# Substitutions in a minibinder against a PqqD family protein

Target sequence: MKIKNSIAISNTGFIFNPVSGESFTTNQMGVEIINMLKAEMAYESIKDHIMDKYEVESTAFEKDYYDFVSLLKAYLVIELDK

Starting binder, 84 residues: SFPNASPMSRARARRLRRIFLEEFGLDIMPGFSLEVLGADANEAENLGRLRISYTFEGETRLRYLIFKRDGDRWYPIAALRVPQ

The target is an HPr-rel-A system PqqD family protein from unclassified Bacteroidota, possibly a single domain of it. The site runs through its strand residues A8, I9, S10, F14, F16, G21, E22 and S23 and nearby loop residues, including S6, T12 and P18 to S20. The binder meets it with helix 1, strands 2 to 4 and several loops.

All structures and effects here are computed predictions, not measurements. Each trial modifies the parent, the best design up to that point. Target residues are marked as such, and all others belong to the binder.

## 1. R63E

R63E is predicted to impair binding. The strand 3 arginine hydrogen-bonds to the backbone of target G21. Glutamate still touches that glycine but cannot donate the bond, which probably explains the loss. R81 makes new contacts with target S20 and G21, but the parent stays.

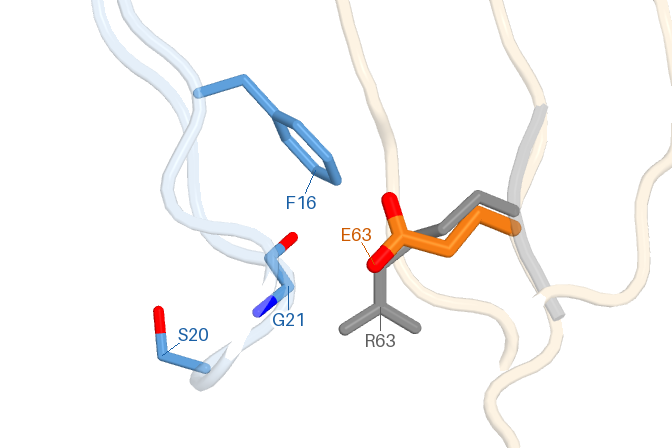
R63E beside target F16, S20 and G21, with the old side chain gray, the new one orange and target residues blue. In every panel, a dashed line is a polar contact in that particular model; the text counts only contacts that most of the models share.

## 2. R63T, R81A

With R63T and R81A, the design ranks worse and is dropped. Threonine is too short to keep hold of target G21, and alanine at loop position 81 gives up the salt bridge to target E22. Either loss could contribute, though the first echoes trial 1.

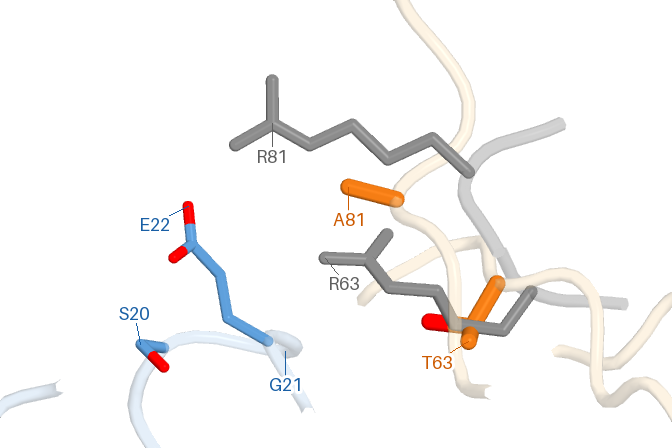
R63T and R81A with target S20, G21 and E22.

## 3. A78W

A78W makes the modelled interaction weaker and is not kept. The strand 4 alanine only grazes target F14 and S23. Tryptophan, for all its bulk, adds just a faint contact with target T25, while F20 settles against target F14. These contacts do not explain the decline.

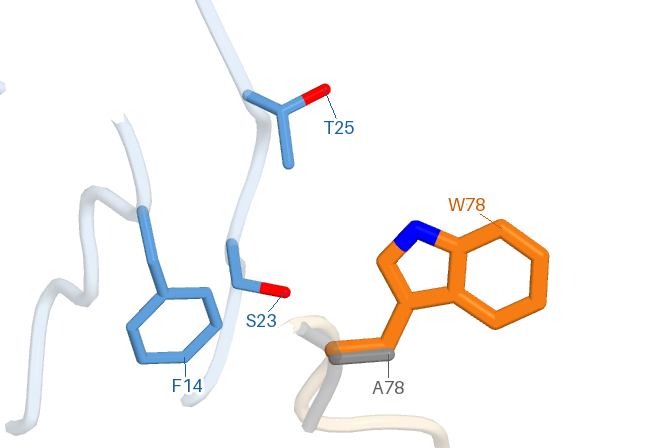
A78W with target F14, S23 and T25.

## 4. F24H

F24H is predicted to improve binding. Position 24, on helix 1, lies against target A8, I9, S10 and F14. Histidine keeps these contacts and adds a hydrogen bond to the backbone of target F14. Nearby, L26 gains contact with target A8, while E23 eases away from target S10. The smaller ring, the new bond or both may help. This design becomes the parent.

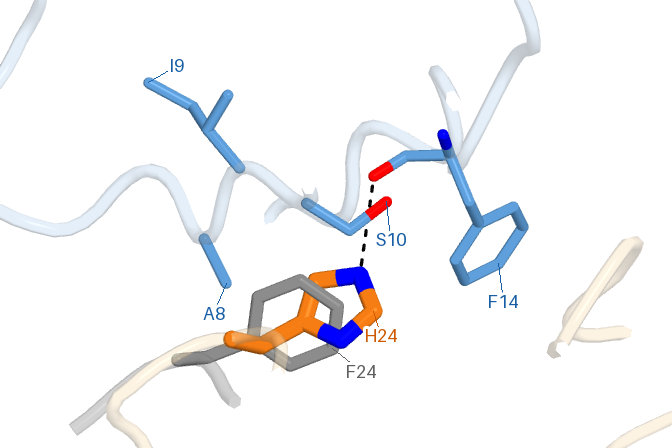
F24H with target A8, I9, S10 and F14.

## 5. E23D, H24V

After E23D and H24V, predicted binding is stronger, and both are carried forward. Valine touches the same target residues as histidine without the hydrogen bond, so that bond appears dispensable. Aspartate at neighboring helix position 23 skims target I9 and S10 and no longer reaches target T12. A compact nonpolar residue may suit position 24, but the two effects cannot be separated.

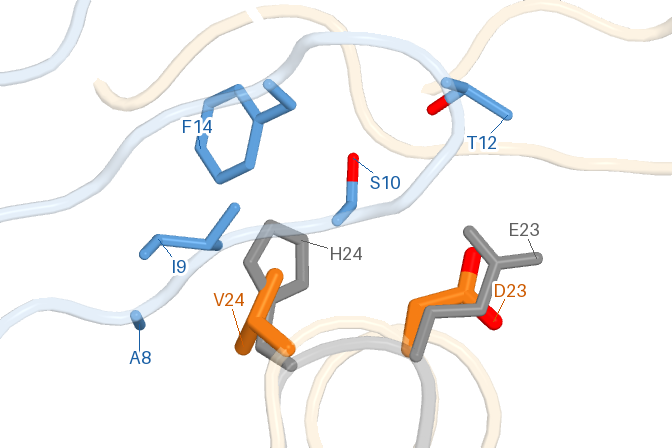
H24V and E23D with target A8, I9, S10, T12 and F14.

## 6. P76Q

The P76Q design is less likely to bind, by the model, so proline stays. Both residues rest against target F14 from strand 4, so the contacts alone offer no explanation. Proline's rigid, nonpolar ring may be a better partner for the aromatic side chain than a flexible amide.

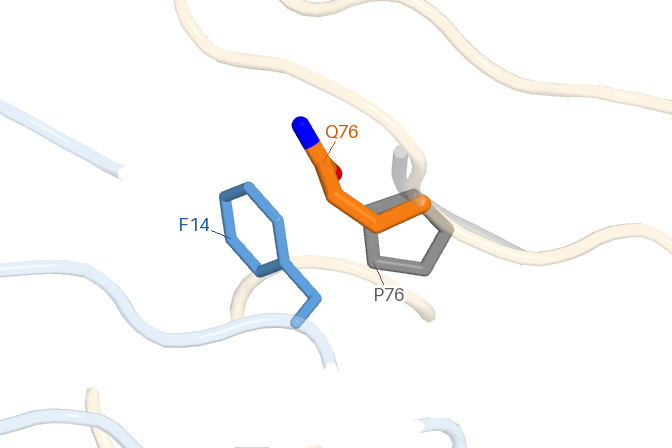
P76Q with target F14.

## 7. R73T, R81P

R73T with R81P leaves predicted binding about the same, and the parent is retained. Threonine loses a faint contact between strand 4 and target T12, and proline removes the salt bridge to target E22. That bridge seems to add little, which points to position 63 as the likelier cause in trial 2.

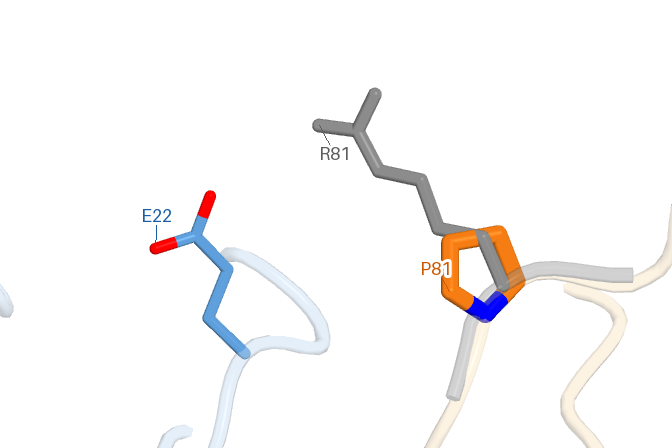
R81P with target E22.

## 8. V24L, N42D, S53R

With V24L, N42D and S53R, the modelled interaction gets stronger, and all three pass into the new parent. Leucine covers the same target residues as valine with a longer nonpolar side chain, and loop residue F32 now reaches target F16. Positions 42 and 53, on strands 1 and 2, make no lasting contact with the target before or after. A snugger fit at 24 is plausible, although no variant isolates it.

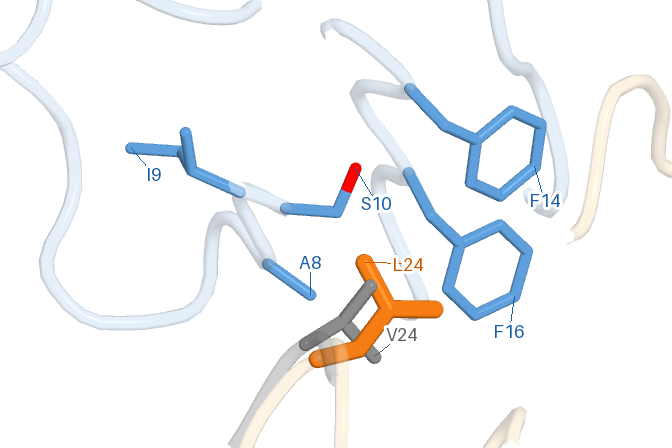
V24L with target A8, I9, S10, F14 and F16.

## 9. L26V, M29I, P76F

The combination of L26V, M29I and P76F ranks far worse and is discarded. In the loop after helix 1, the shorter valine hardly reaches target A8 and F16, both of which leucine covers, while isoleucine keeps methionine's contact with target S6.

Phenylalanine at 76 touches target F14 and S23, and I77 moves onto target F14. Meanwhile F20 and L24 lose that ring, and R61 loses target S20. The pattern suggests disrupted hydrophobic packing, without singling out one substitution.

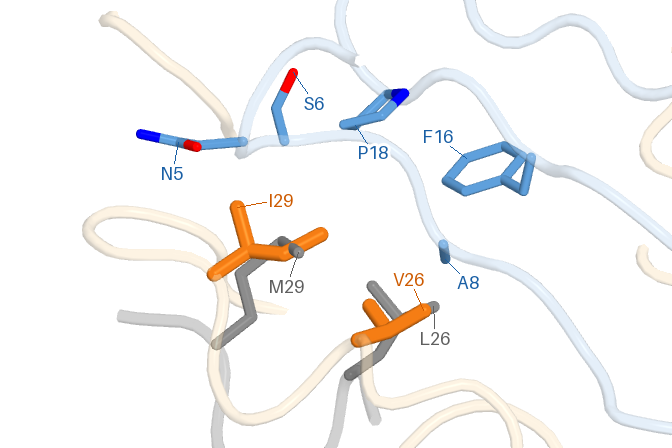
M29I and L26V with target N5, S6, A8, F16 and P18.

## 10. I77V, A78G

I77V and A78G produce no clear change in ranking and are not adopted. Before and after, position 77 only brushes target F14 and T25, and position 78 target F14 and S23. Trimming these strand 4 side chains probably costs little because they bury little of the target.

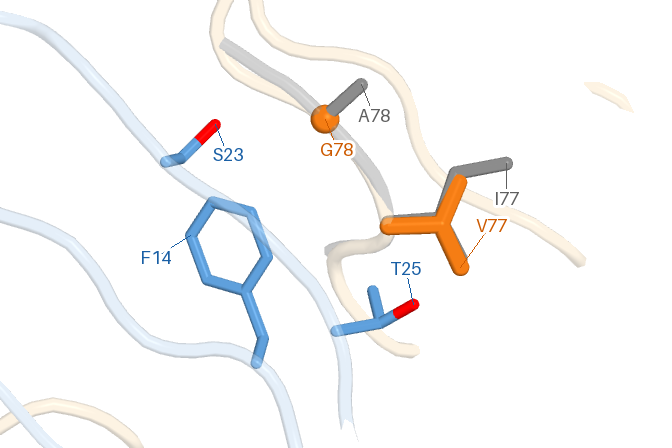
I77V and A78G with target F14, S23 and T25.

## 11. F32Y, Y75M

Predicted binding is much weaker with F32Y and Y75M, so the parent stands. Tyrosine at 32 keeps the contact with target P18 but loses target F16, perhaps because its hydroxyl is poorly accommodated in this nonpolar cluster. Methionine at 75, on strand 4, still meets target T12, though without a flat ring. Either substitution may be responsible.

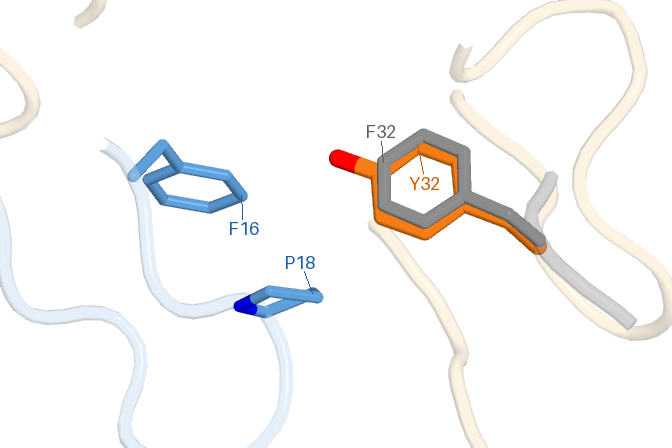
F32Y with target F16 and P18.

## 12. I77R

The I77R design is about as likely to bind as the parent, by the model, and does not replace it. Like isoleucine, arginine makes only glancing contact with target F14 and T25. Tolerance of a long, charged side chain fits a position at the rim of the interface.

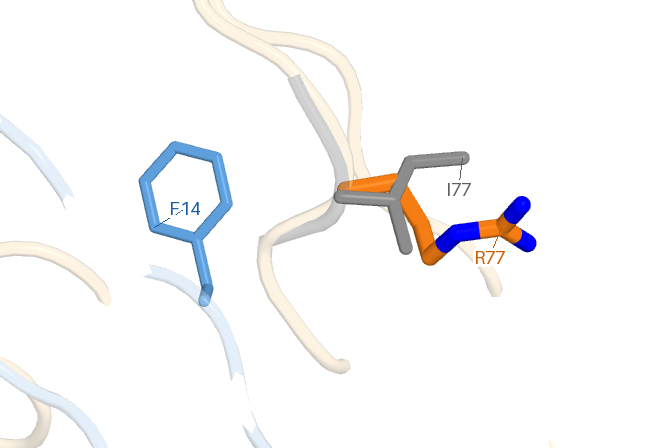
I77R with target F14.

## 13. F56E, R63H, R81L

Together, F56E, R63H and R81L are predicted to impair binding severely, and none is kept. F56, on strand 2, spans target S6, P18 and V19, whereas glutamate retains only target P18 and brings a charge to a largely nonpolar patch. Histidine at 63 keeps the hydrogen bond to target G21 but loses the parent's bond to the backbone of target S20.

Y54 also loses its bond to target G21, and leucine at 81 cannot pair with target E22. M29 gains contact with target P18, but the overall grip on this turn appears looser.

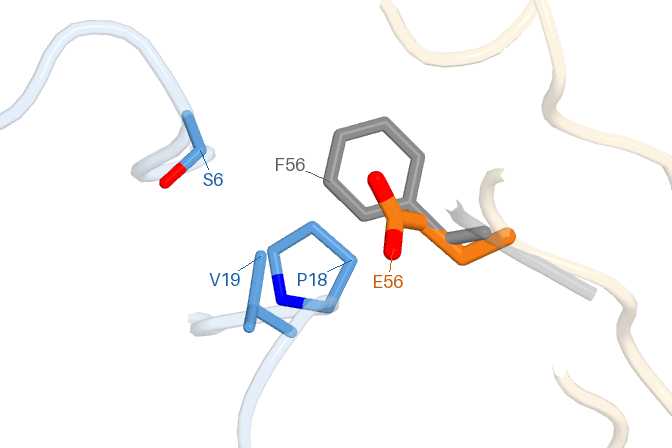
F56E with target S6, P18 and V19.

## 14. L24K, R63H

With L24K and R63H, the modelled interaction gets much weaker, and the pair is dropped. Lysine loses target I9 and bonds to the backbone of target F14, as histidine did in trial 4, but its charge may be costly in a position enclosed by the target. H63 again lacks the bond to target S20, and Y54 again loses its bond to target G21. F32 also leaves target F16. New contacts from A79 and R81 evidently do not compensate, and both substitutions remain suspects.

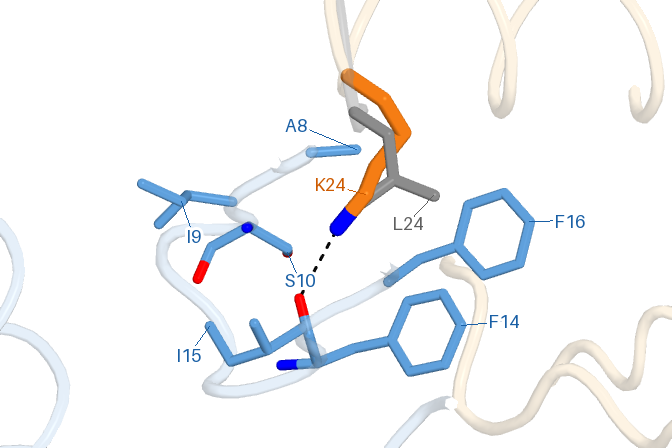
L24K with target A8, I9, S10, F14, I15 and F16.

## 15. L24Q, M29Y, Y75S

The design with L24Q, M29Y and Y75S is far less likely to bind, by the model, and is set aside. Glutamine leaves target A8, I9 and S10, lying instead against target F14 and F16 and bonding to the latter's backbone. Tyrosine at 29 still meets target S6, but the small serine at 75 scarcely reaches target T12.

D23 gains contact with target S10, while L26, F32 and F56 lose target A8, F16 and S6, respectively. This widespread loss of packing probably outweighs the new hydrogen bond.

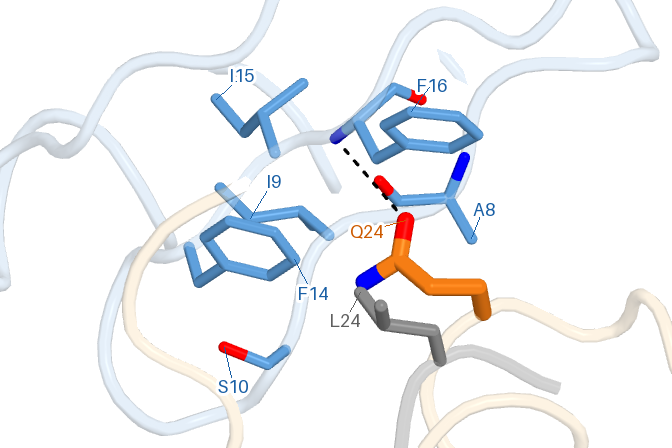
L24Q with target A8, I9, S10, F14, I15 and F16.

## 16. L34V, G48A, R81P

L34V, G48A and R81P leave the ranking essentially unchanged, and the parent stays. Positions 34 and 48, on strands 1 and 2, have no persistent target contact in either design. F20 slips off target F14, and proline again removes the salt bridge to target E22, supporting the view that this bridge is optional.

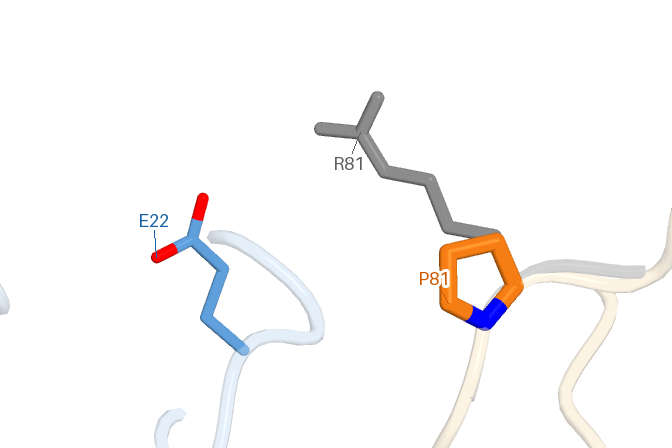
R81P with target E22.

## 17. Y54L

Y54L ranks worse, so tyrosine is retained. From strand 2, its ring lies against target F16 and P18, and it hydrogen-bonds to the backbone of target P18 and G21. Leucine is shorter, has no hydroxyl and only grazes those residues. M29 picks up target P18 and R63 forms a salt bridge with target E22, but these apparently cannot replace tyrosine's combination of packing and polar bonding.

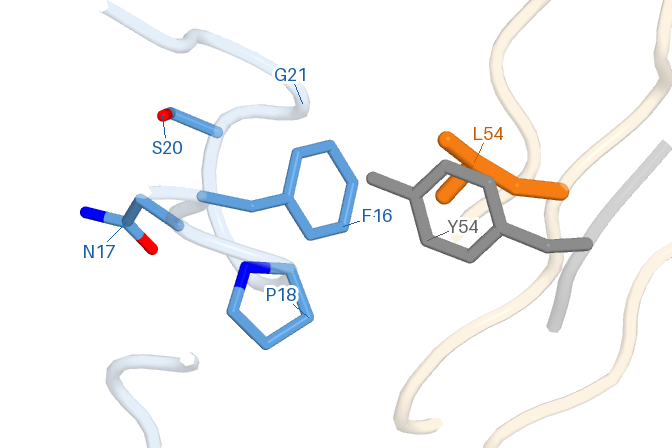
Y54L with target F16, N17, P18, S20 and G21.

## 18. F20I, I77G, A79F

Predicted binding is weaker after F20I, I77G and A79F, and they are not carried forward. Isoleucine on helix 1 keeps target F14 but loses target F16, which L24 now touches. Glycine at 77 stays marginal. Phenylalanine at 79, on strand 4, preserves the backbone hydrogen bond to target S23 and extends its packing from target F16 to target F14 and S23, while R63 loses its bond to target S20. The added bulk may displace neighbors, or the lost ring at 20 may be the cause.

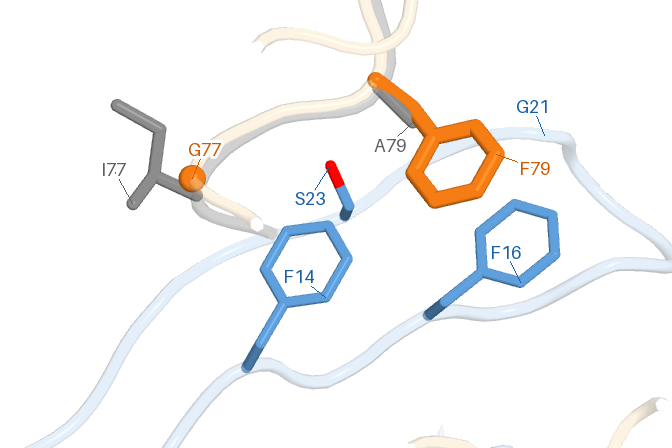
A79F and I77G with target F14, F16, G21 and S23.

## The best design

The best design comes from trial 8. It differs from the start by E23D, F24L, N42D and S53R, ranks far better, and has a confidently predicted interface.

Final sequence: SFPNASPMSRARARRLRRIFLEDLGLDIMPGFSLEVLGADADEAENLGRLRIRYTFEGETRLRYLIFKRDGDRWYPIAALRVPQ

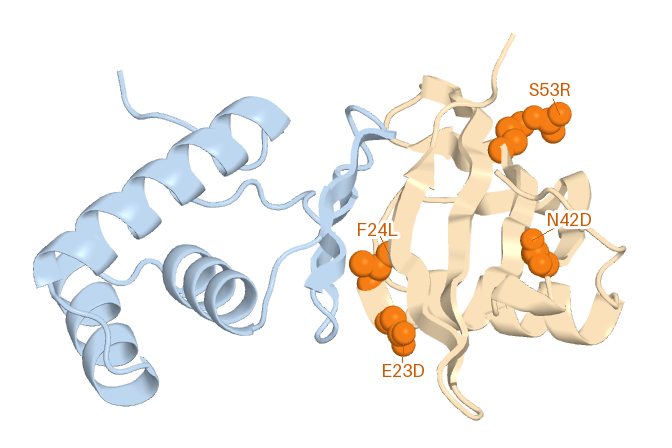
The final complex, with the target pale blue, the binder pale orange and side chains that differ from the start as orange spheres.

## What this target wants from a binder

The predictions favor nonpolar cover over target A8, F14, F16 and P18, supplied by F20, L24, L26, F32, F56 and P76, with Y75 against target T12. Position 24 appears to suit an uncharged side chain smaller than phenylalanine that stays against target A8 to S10, with leucine in the top design.

They also favor hydrogen bonds to the target backbone from P18 to G21. Y54 and R63 have the most direct support, since replacing either alone weakens predicted binding. R61 bonds to target V19 and A79 pairs with the backbone of target S23, but neither is tested alone.

Position 77 and the salt bridge from R81 look flexible. The predictions disfavor glutamate at 63, leucine at 54, glutamine at 76 and tryptophan at 78. On evidence from combined substitutions only, they also argue against lysine or glutamine at 24, a charge at 56, a shorter side chain at 26, a hydroxyl at 32 and loss of the ring at 75.